Side-chain edits in an antibody Fv modelled against a sponge heme-binding protein

The target is heme-binding protein 2-like from Amphimedon queenslandica, possibly one domain of it: MKLIQTLGIASLLFTLISAASLKASDPPSFCHGLDCPVYKVTGKMGKYEIRSYEQSKWVGTVIRGDSFTQAGSQAFHMLFDYISGANSQNQKIPMAVPVATKVVPLDGSMYNFTVFFFVPFAFQANTPTPSDPKVFVQVLPALTAYVDSFSGFESNDDLKKHTEEMKAALTAAGVQYVHDFSFTAEYDSPFKIIDRHNEVWLVAA

The starting binder pairs a heavy and a light variable domain: VH: EVQLQQSGAELVRAGSSVKMSCKASGYTFTDFDMNWVKQRPGQGLEWIGYISTKSGKAKYNEKFKGKTTLTVDKSSSTAYMQLRSLTSEDSAVYFCARFRLQPGETAMDYWGQGTTLTVSS VL: DISMTQGTSSLSARLGDRVTISCRASQDVFHYLNWYQQKPDGTVSLLIYYASHLQSGVPSRFSGSGSGTDYSLTISTLEQEDIATYFCQQVYSAPLTFGGGTKLEIK

A model of the two together, with the target as the first chain:
């Protein structure tokens, strides 16, 4: 957030510094040359990466259910319609990565899954309004996340395993994080079997 | 302008092996993966597998595992498929097909002309 | 494995007719369903991806629809060049599987 609070003359330099916040050197290879959220690596905790993410806009929808895969597939359809022209400008928007899912456990084996597409850089300032009332644009504020990266297909069990292992490690280290939800991030087509990159994020408190 | 040019027809004896090629042009070879598909007369289309053109790693339909080997040569923009221990069941047309793996757009978006394989007893 | 069934292996229609070819998956494929055209000379082309999205360069008389397990390809006004075999394909789960094909003939 402090990069946004620049003085007048620094605004022009901030624009260059903002571009340089990518900064982060080369873009991650797991983004496959697509736009993806901007972050710095600020540290590591064992196998977990600590990332400082810049504020950004995402387009999302909420699915309540018991299956991460089915909720993701349902939400993907609605969000893909949005980028295919189901918006106020009837505009095709390039796919960006990741597909992120905010996972909120409920009673039983139920969850609220909020599935997000990252809005590509060219559309961040002027994001077209969704036509579907179930689809919304959301600003994700700047945040610090603990990130576990892994390959393979995500199931509820795999997701739960990675999430609980990271929670245990953070708790053991006395590190505070938001307990109400986690994020998952998928950077690949659901059919891509080889060299997948998946993440779980726990937001720092 | 995307083209996948496959090698010519093959007539081979049962028990032998064959290696066919698929040369790509009109795009950056390592930006897309490559599928292979089998078509026997009256049998429709069967997916054999695909190969990552960046890493050279392949995923096979279990039905064809042990029968087939997929490889790539990045310097010549060419994908290869080898079939071994040939039987009459392997007589078919074999296609290579470019694999667009973008989410929501996943498809075999360009196909080669096919290579006819005839296995004689 | 997800099996794909095209209930009609052959279909005859007249020029100018509206033609619908159906495809059923053995389980929900969540719109991860493509359509391909194979001309009599063996040439294969992508028509439709993600159930309803028209591949670039494909005539607008082709359209796809459906959800869940049931999908359709429609040709609004049949033309001579549409004589071909049409295959559906799911791309939801490995192994990728095709329907048996529907051969379209002019009556």
């Amino acid at each position: 957030m402090k990069l946004i609070q620049t003085l007048g003359i620094a605004s022009l330099l901030f624009t260059l510094i903002s571009a340089a916040s990518l900064k982060a050197s080369d873009p991650p290879s797991f983004c496959h040359g697509l736009d993806c959220p901007v972050y710095k690596v600020t540290g590591k905790m064992g196998k977990y990466e600590i990332r400082s993410y810049e504020q950004s806009k995402w387009v999302g929808t909420v699915i309540r259910g018991d299956s991460f895969t089915q909720a993701g597939s349902q939400a993907f359809h609605m969000l893909f319609d949005y980028i295919s022209g189901a918006n106020s400008q009837n505009q095709k928007i390039p796919m960006a990565v990741p597909v992120a899912t905010k996972v909120v456990p409920l009673d039983g084996s139920m969850y609220n899954f909020t599935v997000f597409f990252f809005v590509p850089f060219a559309f961040q300032a002027n994001t077209p309004t969704p036509s579907d009332p179930k689809v919304f644009v959301q600003v994700l504020p700047a945040l610090t996340a603990y990130v576990d990266s892994f390959s393979g297909f995500e199931s509820n069990d795999d997701l739960k395993k990675h999430t609980e292992e990271m929670k245990a490690a953070l708790t053991a280290a006395g590190v505070q994080y938001v307990h109400d939800f986690s994020f998952t991030a998928e950077y690949d087509s659901p059919f891509k079997i080889i060299d997948r990159h998946n993440e779980v994020w726990l937001v720092a408190a | 302008e995307v083209q996948l040019q496959q090698s010519g027809a093959e007539l081979v004896r049962a028990g032998s092996s064959v290696k066919m090629s698929c040369k790509a042009s009109g795009y950056t070879f390592t930006d897309f993966d490559m599928n292979w598909v089998k078509q026997r007369p009256g049998q429709g289309l069967e997916w054999i597998g695909y190969i990552s053109t960046k890493s050279g790693k392949a995923k096979y339909n279990e039905k064809f595992k042990g029968k087939t080997t997929l490889t790539v040569d990045k310097s010549s923009s060419t994908a290869y498929m080898q079939l071994r221990s040939l039987t009459s069941e392997d007589s078919a047309v074999y296609f290579c097909a470019r694999f667009r793996l973008q989410p929501g757009e996943t498809a075999m978006d360009y196909w080669g002309q096919g290579t006819t394989l005839t296995v004689s007893s | 494995d997800i099996s794909m069934t095209q209930g009609t292996s052959s279909l005859s229609a007249r020029l100018g007719d509206r033609v619908t070819i159906s495809c059923r998956a053995s389980q929900d494929v969540f719109h991860y369903l493509n359509w391909y055209q194979q001309k009599p000379d063996g040439t294969v082309s992508l028509l439709i991806y993600y159930a309803s999205h028209l591949q670039s360069g494909v005539p607008s008389r082709f359209s796809g629809s459906g959800s869940g397990t049931d999908y359709s390809l429609t040709i609004s006004t049949l033309e001579q060049e549409d004589i071909a075999t049409y295959f559906c394909q799911q791309v939801y789960s490995a192994p990728l599987t095709f329907g048996g094909g529907t051969k379209l003939e002019i009556k």

All structures and effects on binding come from computation, not experiment. Numbering is sequential along each chain; binder residues are marked heavy or light, and unmarked residues belong to the target.

The site has two main parts. Light CDRs L1 and L2 lie against a helical face bearing Q70, S73, F76, H77 and F80. Heavy CDRs H2 and H3 meet the loop from D188 to D195, whose F191 sits among heavy W47, Y50 and F99 and light A94 and L96.

Trial 1. Heavy Q102R replaces a CDR-H3 glutamine that only grazes S189. The predicted result is a neutral change, and the starting sequence remains the working design. Arginine also just brushes S189, apparently finding no partner for its charge.

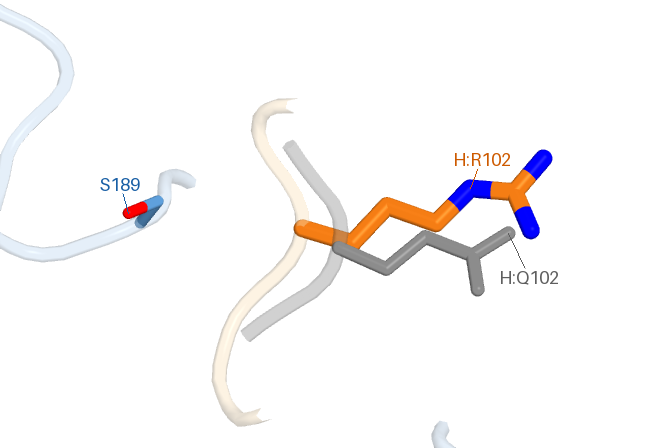
Heavy Q102R near S189, with the old side chain gray, the new one orange and target residues blue. The close-ups each come from a single predicted structure, whose polar contacts are dashed; the text follows the consensus of the predictions, so the two can differ.

Trial 2. Heavy G104D + T106D alters a glycine lying close to F76 and F80 and a threonine hydrogen-bonded to S189. According to the model, binding falls sharply, and the pair is discarded. No reliable pose emerges. A carboxylate may be unwelcome beside the phenylalanines, but the edits cannot be judged separately.

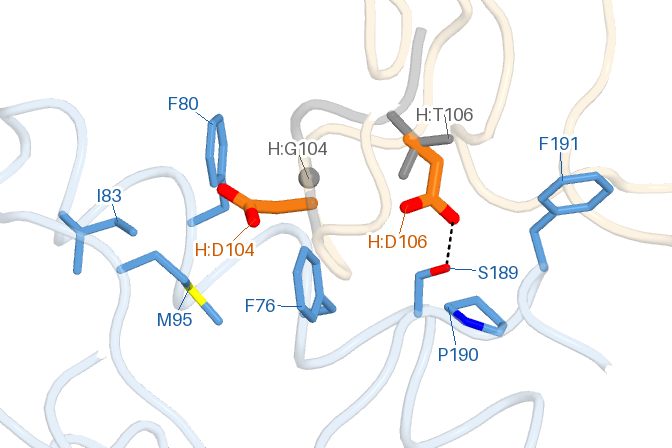
Heavy G104D + T106D, with target residues including F76, F80 and S189.

Trial 3. Light H31Y changes a CDR-L1 histidine that rests on H77. Compared with the working design, it gives tighter predicted binding and is carried forward. Tyrosine keeps the contact, while heavy L101 now touches F191. The larger ring probably covers the target histidine more fully.

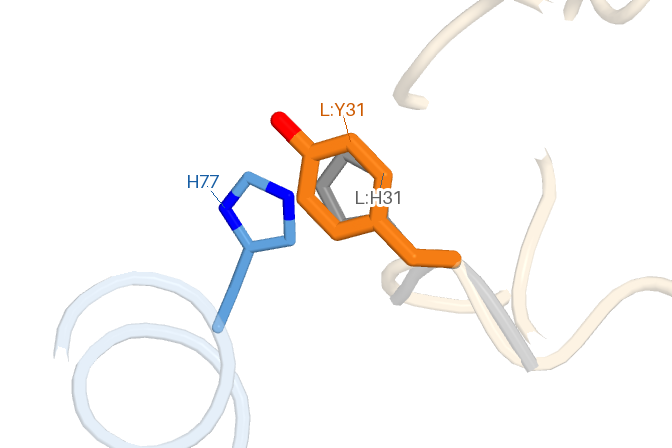
Light H31Y beside H77.

Trial 4. Light Y50L replaces a CDR-L2 tyrosine packed against F76, H77 and F80. The computed outcome is a large setback, and tyrosine stays. Leucine retains only F80, the pose shifts, and heavy P103 leaves F76 and S189. Hydrophobicity alone seems insufficient where a broad ring spans three target side chains.

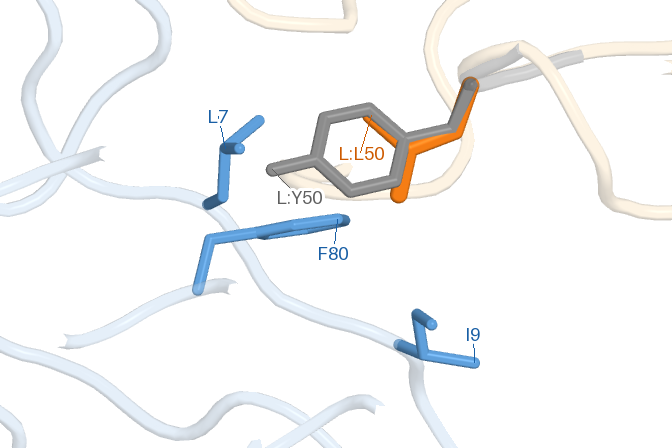
Light Y50L, with the old binder laid onto the new pose and L7, I9 and F80 drawn.

Trial 5. Heavy R100G + light H53R changes a CDR-H3 arginine with no steady contact and a CDR-L2 histidine that lies on F80 and hydrogen-bonds to S84. The model predicts increased binding, and both edits enter the working design. Light R53 keeps those contacts and adds a salt bridge to D81. Heavy G100 barely reaches S189, but the surroundings adjust: heavy D33 pairs with K192, heavy S52 bonds to D195, heavy L101 trades F191 for H32, and heavy P103 leaves F76 and S189. The new charge pairs, a more pliable loop, or both could explain the gain.

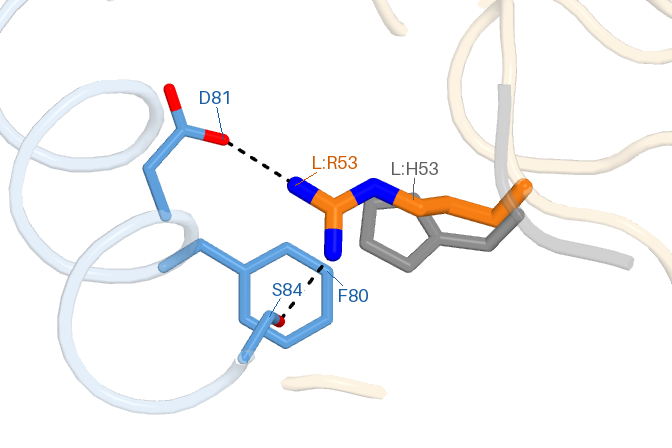
Light H53R with F80, D81 and S84.

Trial 6. Light Y92D replaces a CDR-L3 tyrosine that leans on T69. Relative to the working design, modelled binding is looser, so the edit is dropped. Aspartate makes no steady contact; light F30 also loses Q74, and light R53 its bond to S84. The short side chain presumably cannot reach the helix.

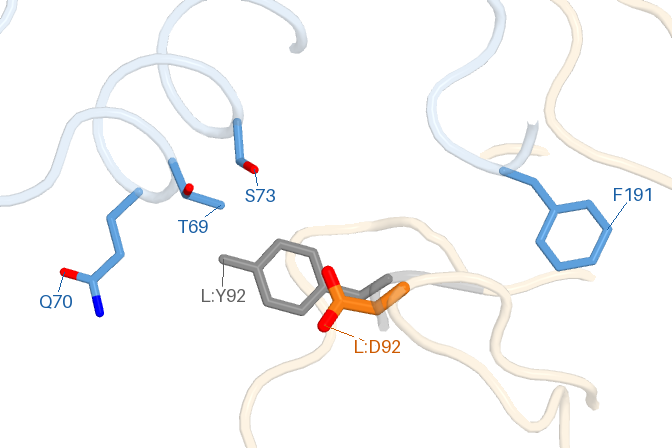
Light Y92D with T69, Q70, S73 and F191.

Trial 7. Heavy S52G + light F30R removes a CDR-H2 hydroxyl bonded to D195 and a CDR-L1 ring lying across Q70, S73 and Q74. The prediction is a major setback, and neither edit is kept. Both new residues scarcely touch the target, and light Y50 loses its hydrogen bond to the H77 backbone. Contact thins on both parts of the site, so either edit could be responsible.

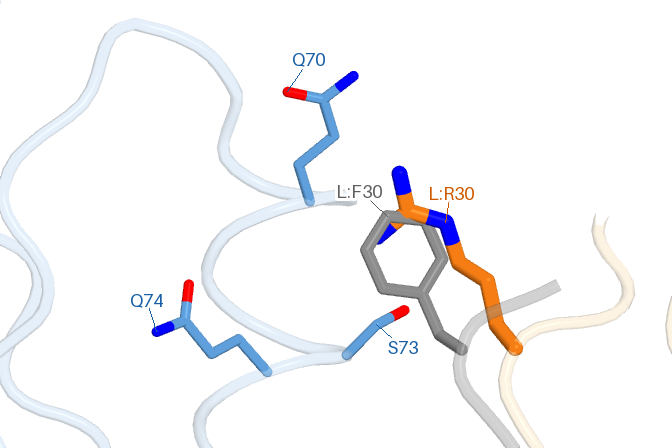
Light F30R with Q70, S73 and Q74.

Trial 8. Light Y92V revisits the tyrosine on T69. In the model it decreases binding and is set aside. Valine, like aspartate, makes no steady contact, and the same contacts with Q74 and S84 disappear. Since acidic and nonpolar replacements both fall short, the tyrosine's size and reach are the likelier explanation than charge.

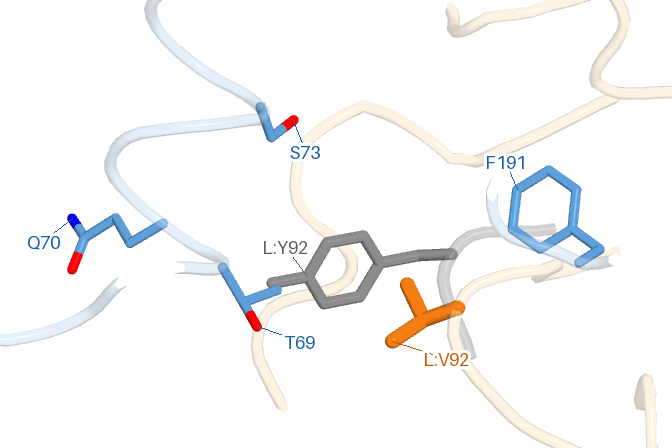
Light Y92V with T69, Q70, S73 and F191.

Trial 9. Light F30G removes, on its own, the ring covering Q70, S73 and Q74. Binding is predicted to be looser than in the working design, which stands. Glycine merely skims S73. Together with trial 7, this suggests that the helix, although polar here, offers a surface suited to a flat ring.

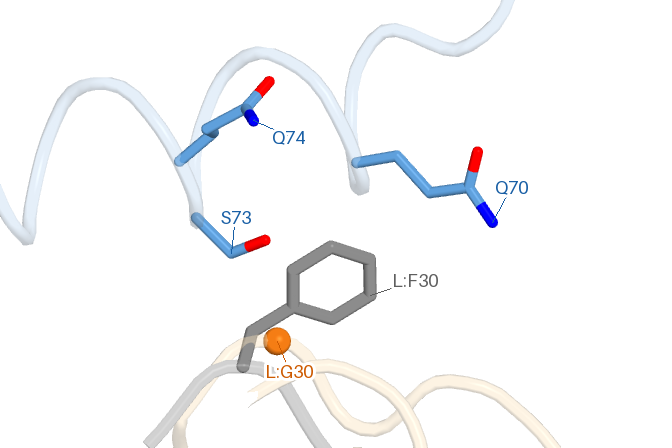
Light F30G with Q70, S73 and Q74.

Trial 10. Light Y32K + L96R replaces a CDR-L1 tyrosine packed on P190 and a CDR-L3 leucine packed on F191. The modelled result is a severe setback, and both are discarded. Light K32 gives up P190 for a hydrogen bond to S73; light R96 stays against F191 and bonds to its backbone. These bonds probably fail to repay the lost ring contact and the cost of placing charges around a nonpolar loop tip.

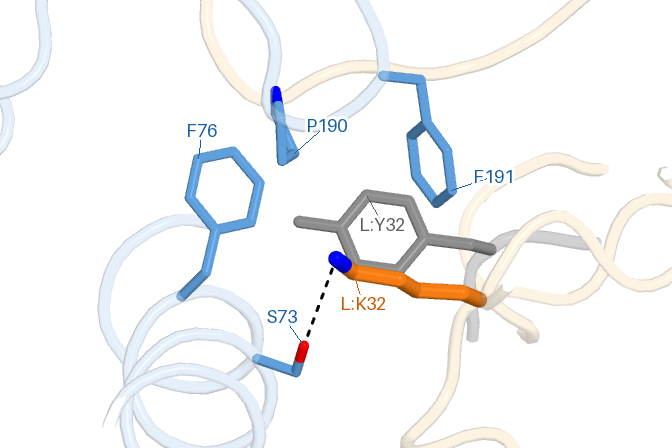
Light Y32K with S73, F76, P190 and F191.

Trial 11. Heavy P103A + light S93D alters a CDR-H3 proline now nestled among M95, V97, V99, Y187 and D188, and a CDR-L3 serine with no steady contact. The model indicates greatly decreased binding, so the working design is unchanged. Heavy A103 packs only on F76, and light D93 still finds no partner. Vacating the largely hydrophobic pocket is the more evident explanation, although the aspartate may contribute.

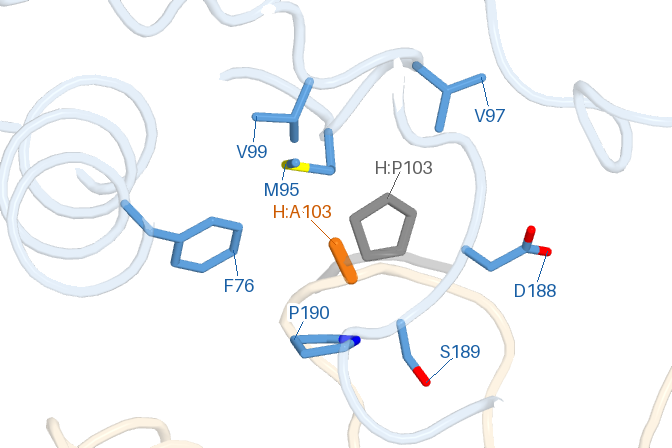
Heavy P103A with target residues including F76, M95, V97, V99 and D188.

Trial 12. Heavy L101P changes a CDR-H3 leucine that packs on H32 and K192 and shares a backbone hydrogen bond with S189. Against the working design, computed binding is far looser, and leucine is retained. Proline makes no steady contact, the pose shifts, and the salt bridge from heavy D33 to K192 breaks. With no amide hydrogen and a constrained backbone, proline probably cannot support this loop conformation.

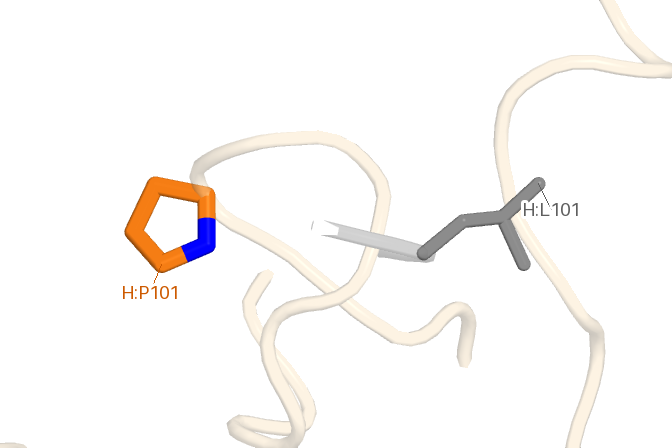
Heavy L101P, with the old binder laid onto the new pose and no target residue close enough to draw.

Trial 13. Heavy Y50H + F99W changes a CDR-H2 tyrosine that packs on I194 and bonds to the backbone of I193 and I194, and a CDR-H3 phenylalanine against F191. The predicted outcome is a setback, and the pair is dropped. Heavy H50 keeps the packing but loses the hydrogen bonds, while heavy W99 still meets F191. Histidine is likely too short to replace the hydroxyl, though crowding by tryptophan cannot be excluded.

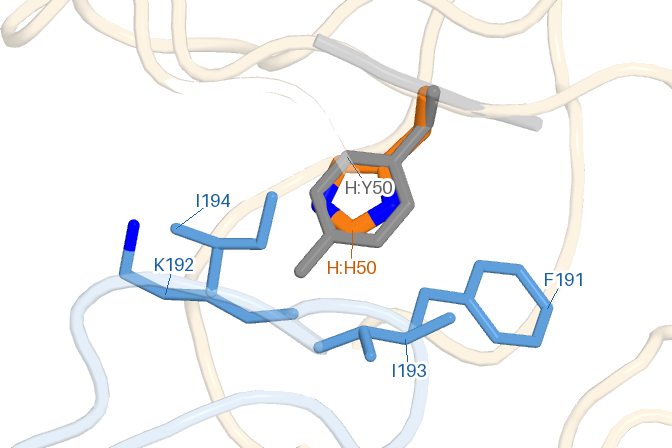
Heavy Y50H with F191, K192, I193 and I194.

Trial 14. Heavy L101A + Q102Y replaces the leucine on H32 and K192 and a glutamine now packed on H32 and L34; both have backbone bonds to S189. According to the model, binding decreases, and neither edit is adopted. Heavy A101 keeps its backbone bond but loses its packing, whereas heavy Y102 keeps its packing but loses the bond. Either loss might account for the decline.

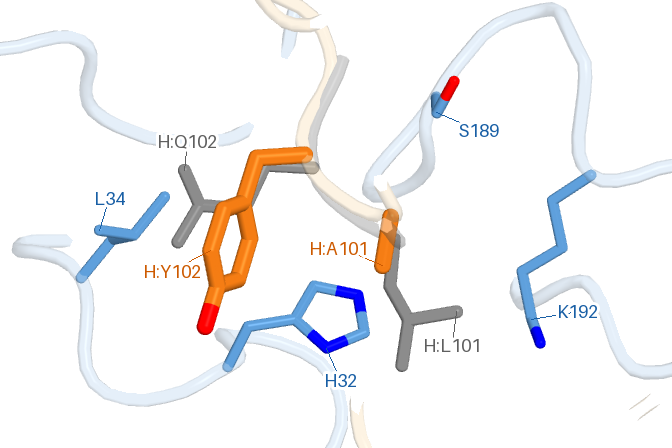
Heavy L101A + Q102Y with H32, L34, S189 and K192.

Trial 15. Heavy Q102R is tried again, with the glutamine now against H32 and L34 and backbone-bonded to S189. Compared with the working design, predicted binding is tighter, and the edit is carried forward. Arginine preserves the packing and exchanges the S189 bond for one to the H32 backbone. The same edit was neutral in trial 1; the loop adjustment in trial 5 probably brought a partner within reach.

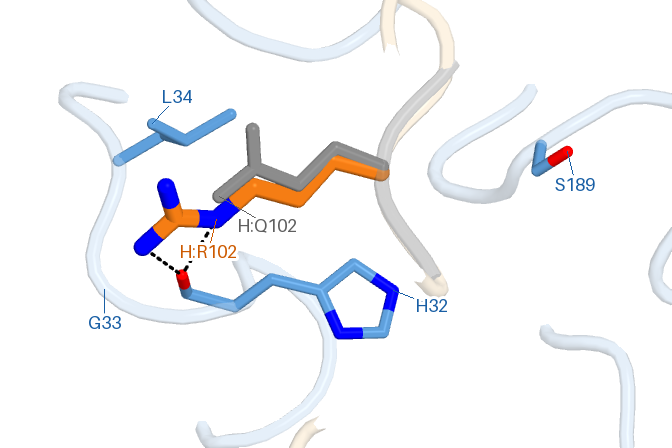
Heavy Q102R with H32, G33, L34 and S189.

Trial 16. Light Y31R + L96R replaces the tyrosine on H77 and the leucine on F191. The computed outcome is a large setback, and both are rejected. Each arginine retains the packing, and light R96 again bonds to the F191 backbone, so the contacts explain little. Light L96R also figured in the steep decline of trial 10, which hints at a cost for burying charge, but it is never tested alone.

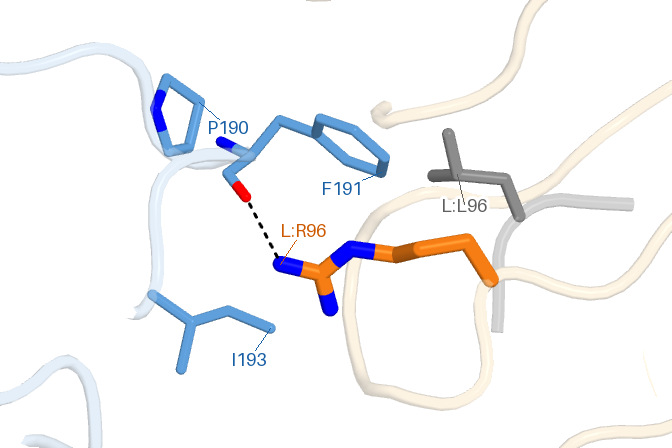
Light L96R with P190, F191 and I193.

The best design is that of trial 15, carrying heavy R100G + Q102R and light H31Y + H53R. It has a confidently modelled interface and is predicted to bind far better than the start: VH: EVQLQQSGAELVRAGSSVKMSCKASGYTFTDFDMNWVKQRPGQGLEWIGYISTKSGKAKYNEKFKGKTTLTVDKSSSTAYMQLRSLTSEDSAVYFCARFGLRPGETAMDYWGQGTTLTVSS VL: DISMTQGTSSLSARLGDRVTISCRASQDVFYYLNWYQQKPDGTVSLLIYYASRLQSGVPSRFSGSGSGTDYSLTISTLEQEDIATYFCQQVYSAPLTFGGGTKLEIK

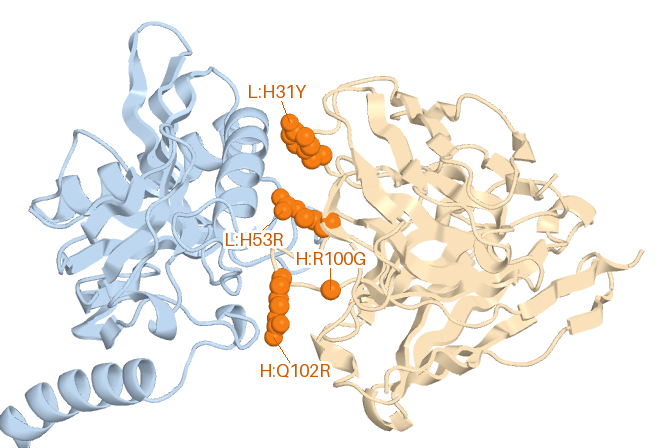
The final complex, with the target pale blue, the binder pale orange and side chains that differ from the start as orange spheres.

On the helical face, the predictions favor aromatic rings: phenylalanine at light 30 over Q70, S73 and Q74, and tyrosines at light 31 on H77, light 50 across F76, H77 and F80, and light 92 by T69. At the target loop, they favor uncharged packing around P190 and F191, notably from light Y32 and L96, and the hydroxyls of heavy Y50 and S52 toward the I193–I194 backbone and D195. In CDR-H3, they favor heavy L101 against H32 and K192, and heavy P103 in the pocket by M95, V97 and V99. Several of these preferences rest on paired edits and remain tentative.

Charge is favored where it finds a partner: light R53 at D81, heavy D33 at K192 and heavy R102 at the H32 backbone. The predictions argue against shrinking the contacting rings, placing proline at heavy 101 and, less certainly, introducing charges beside F191 or acids at heavy 104 and 106.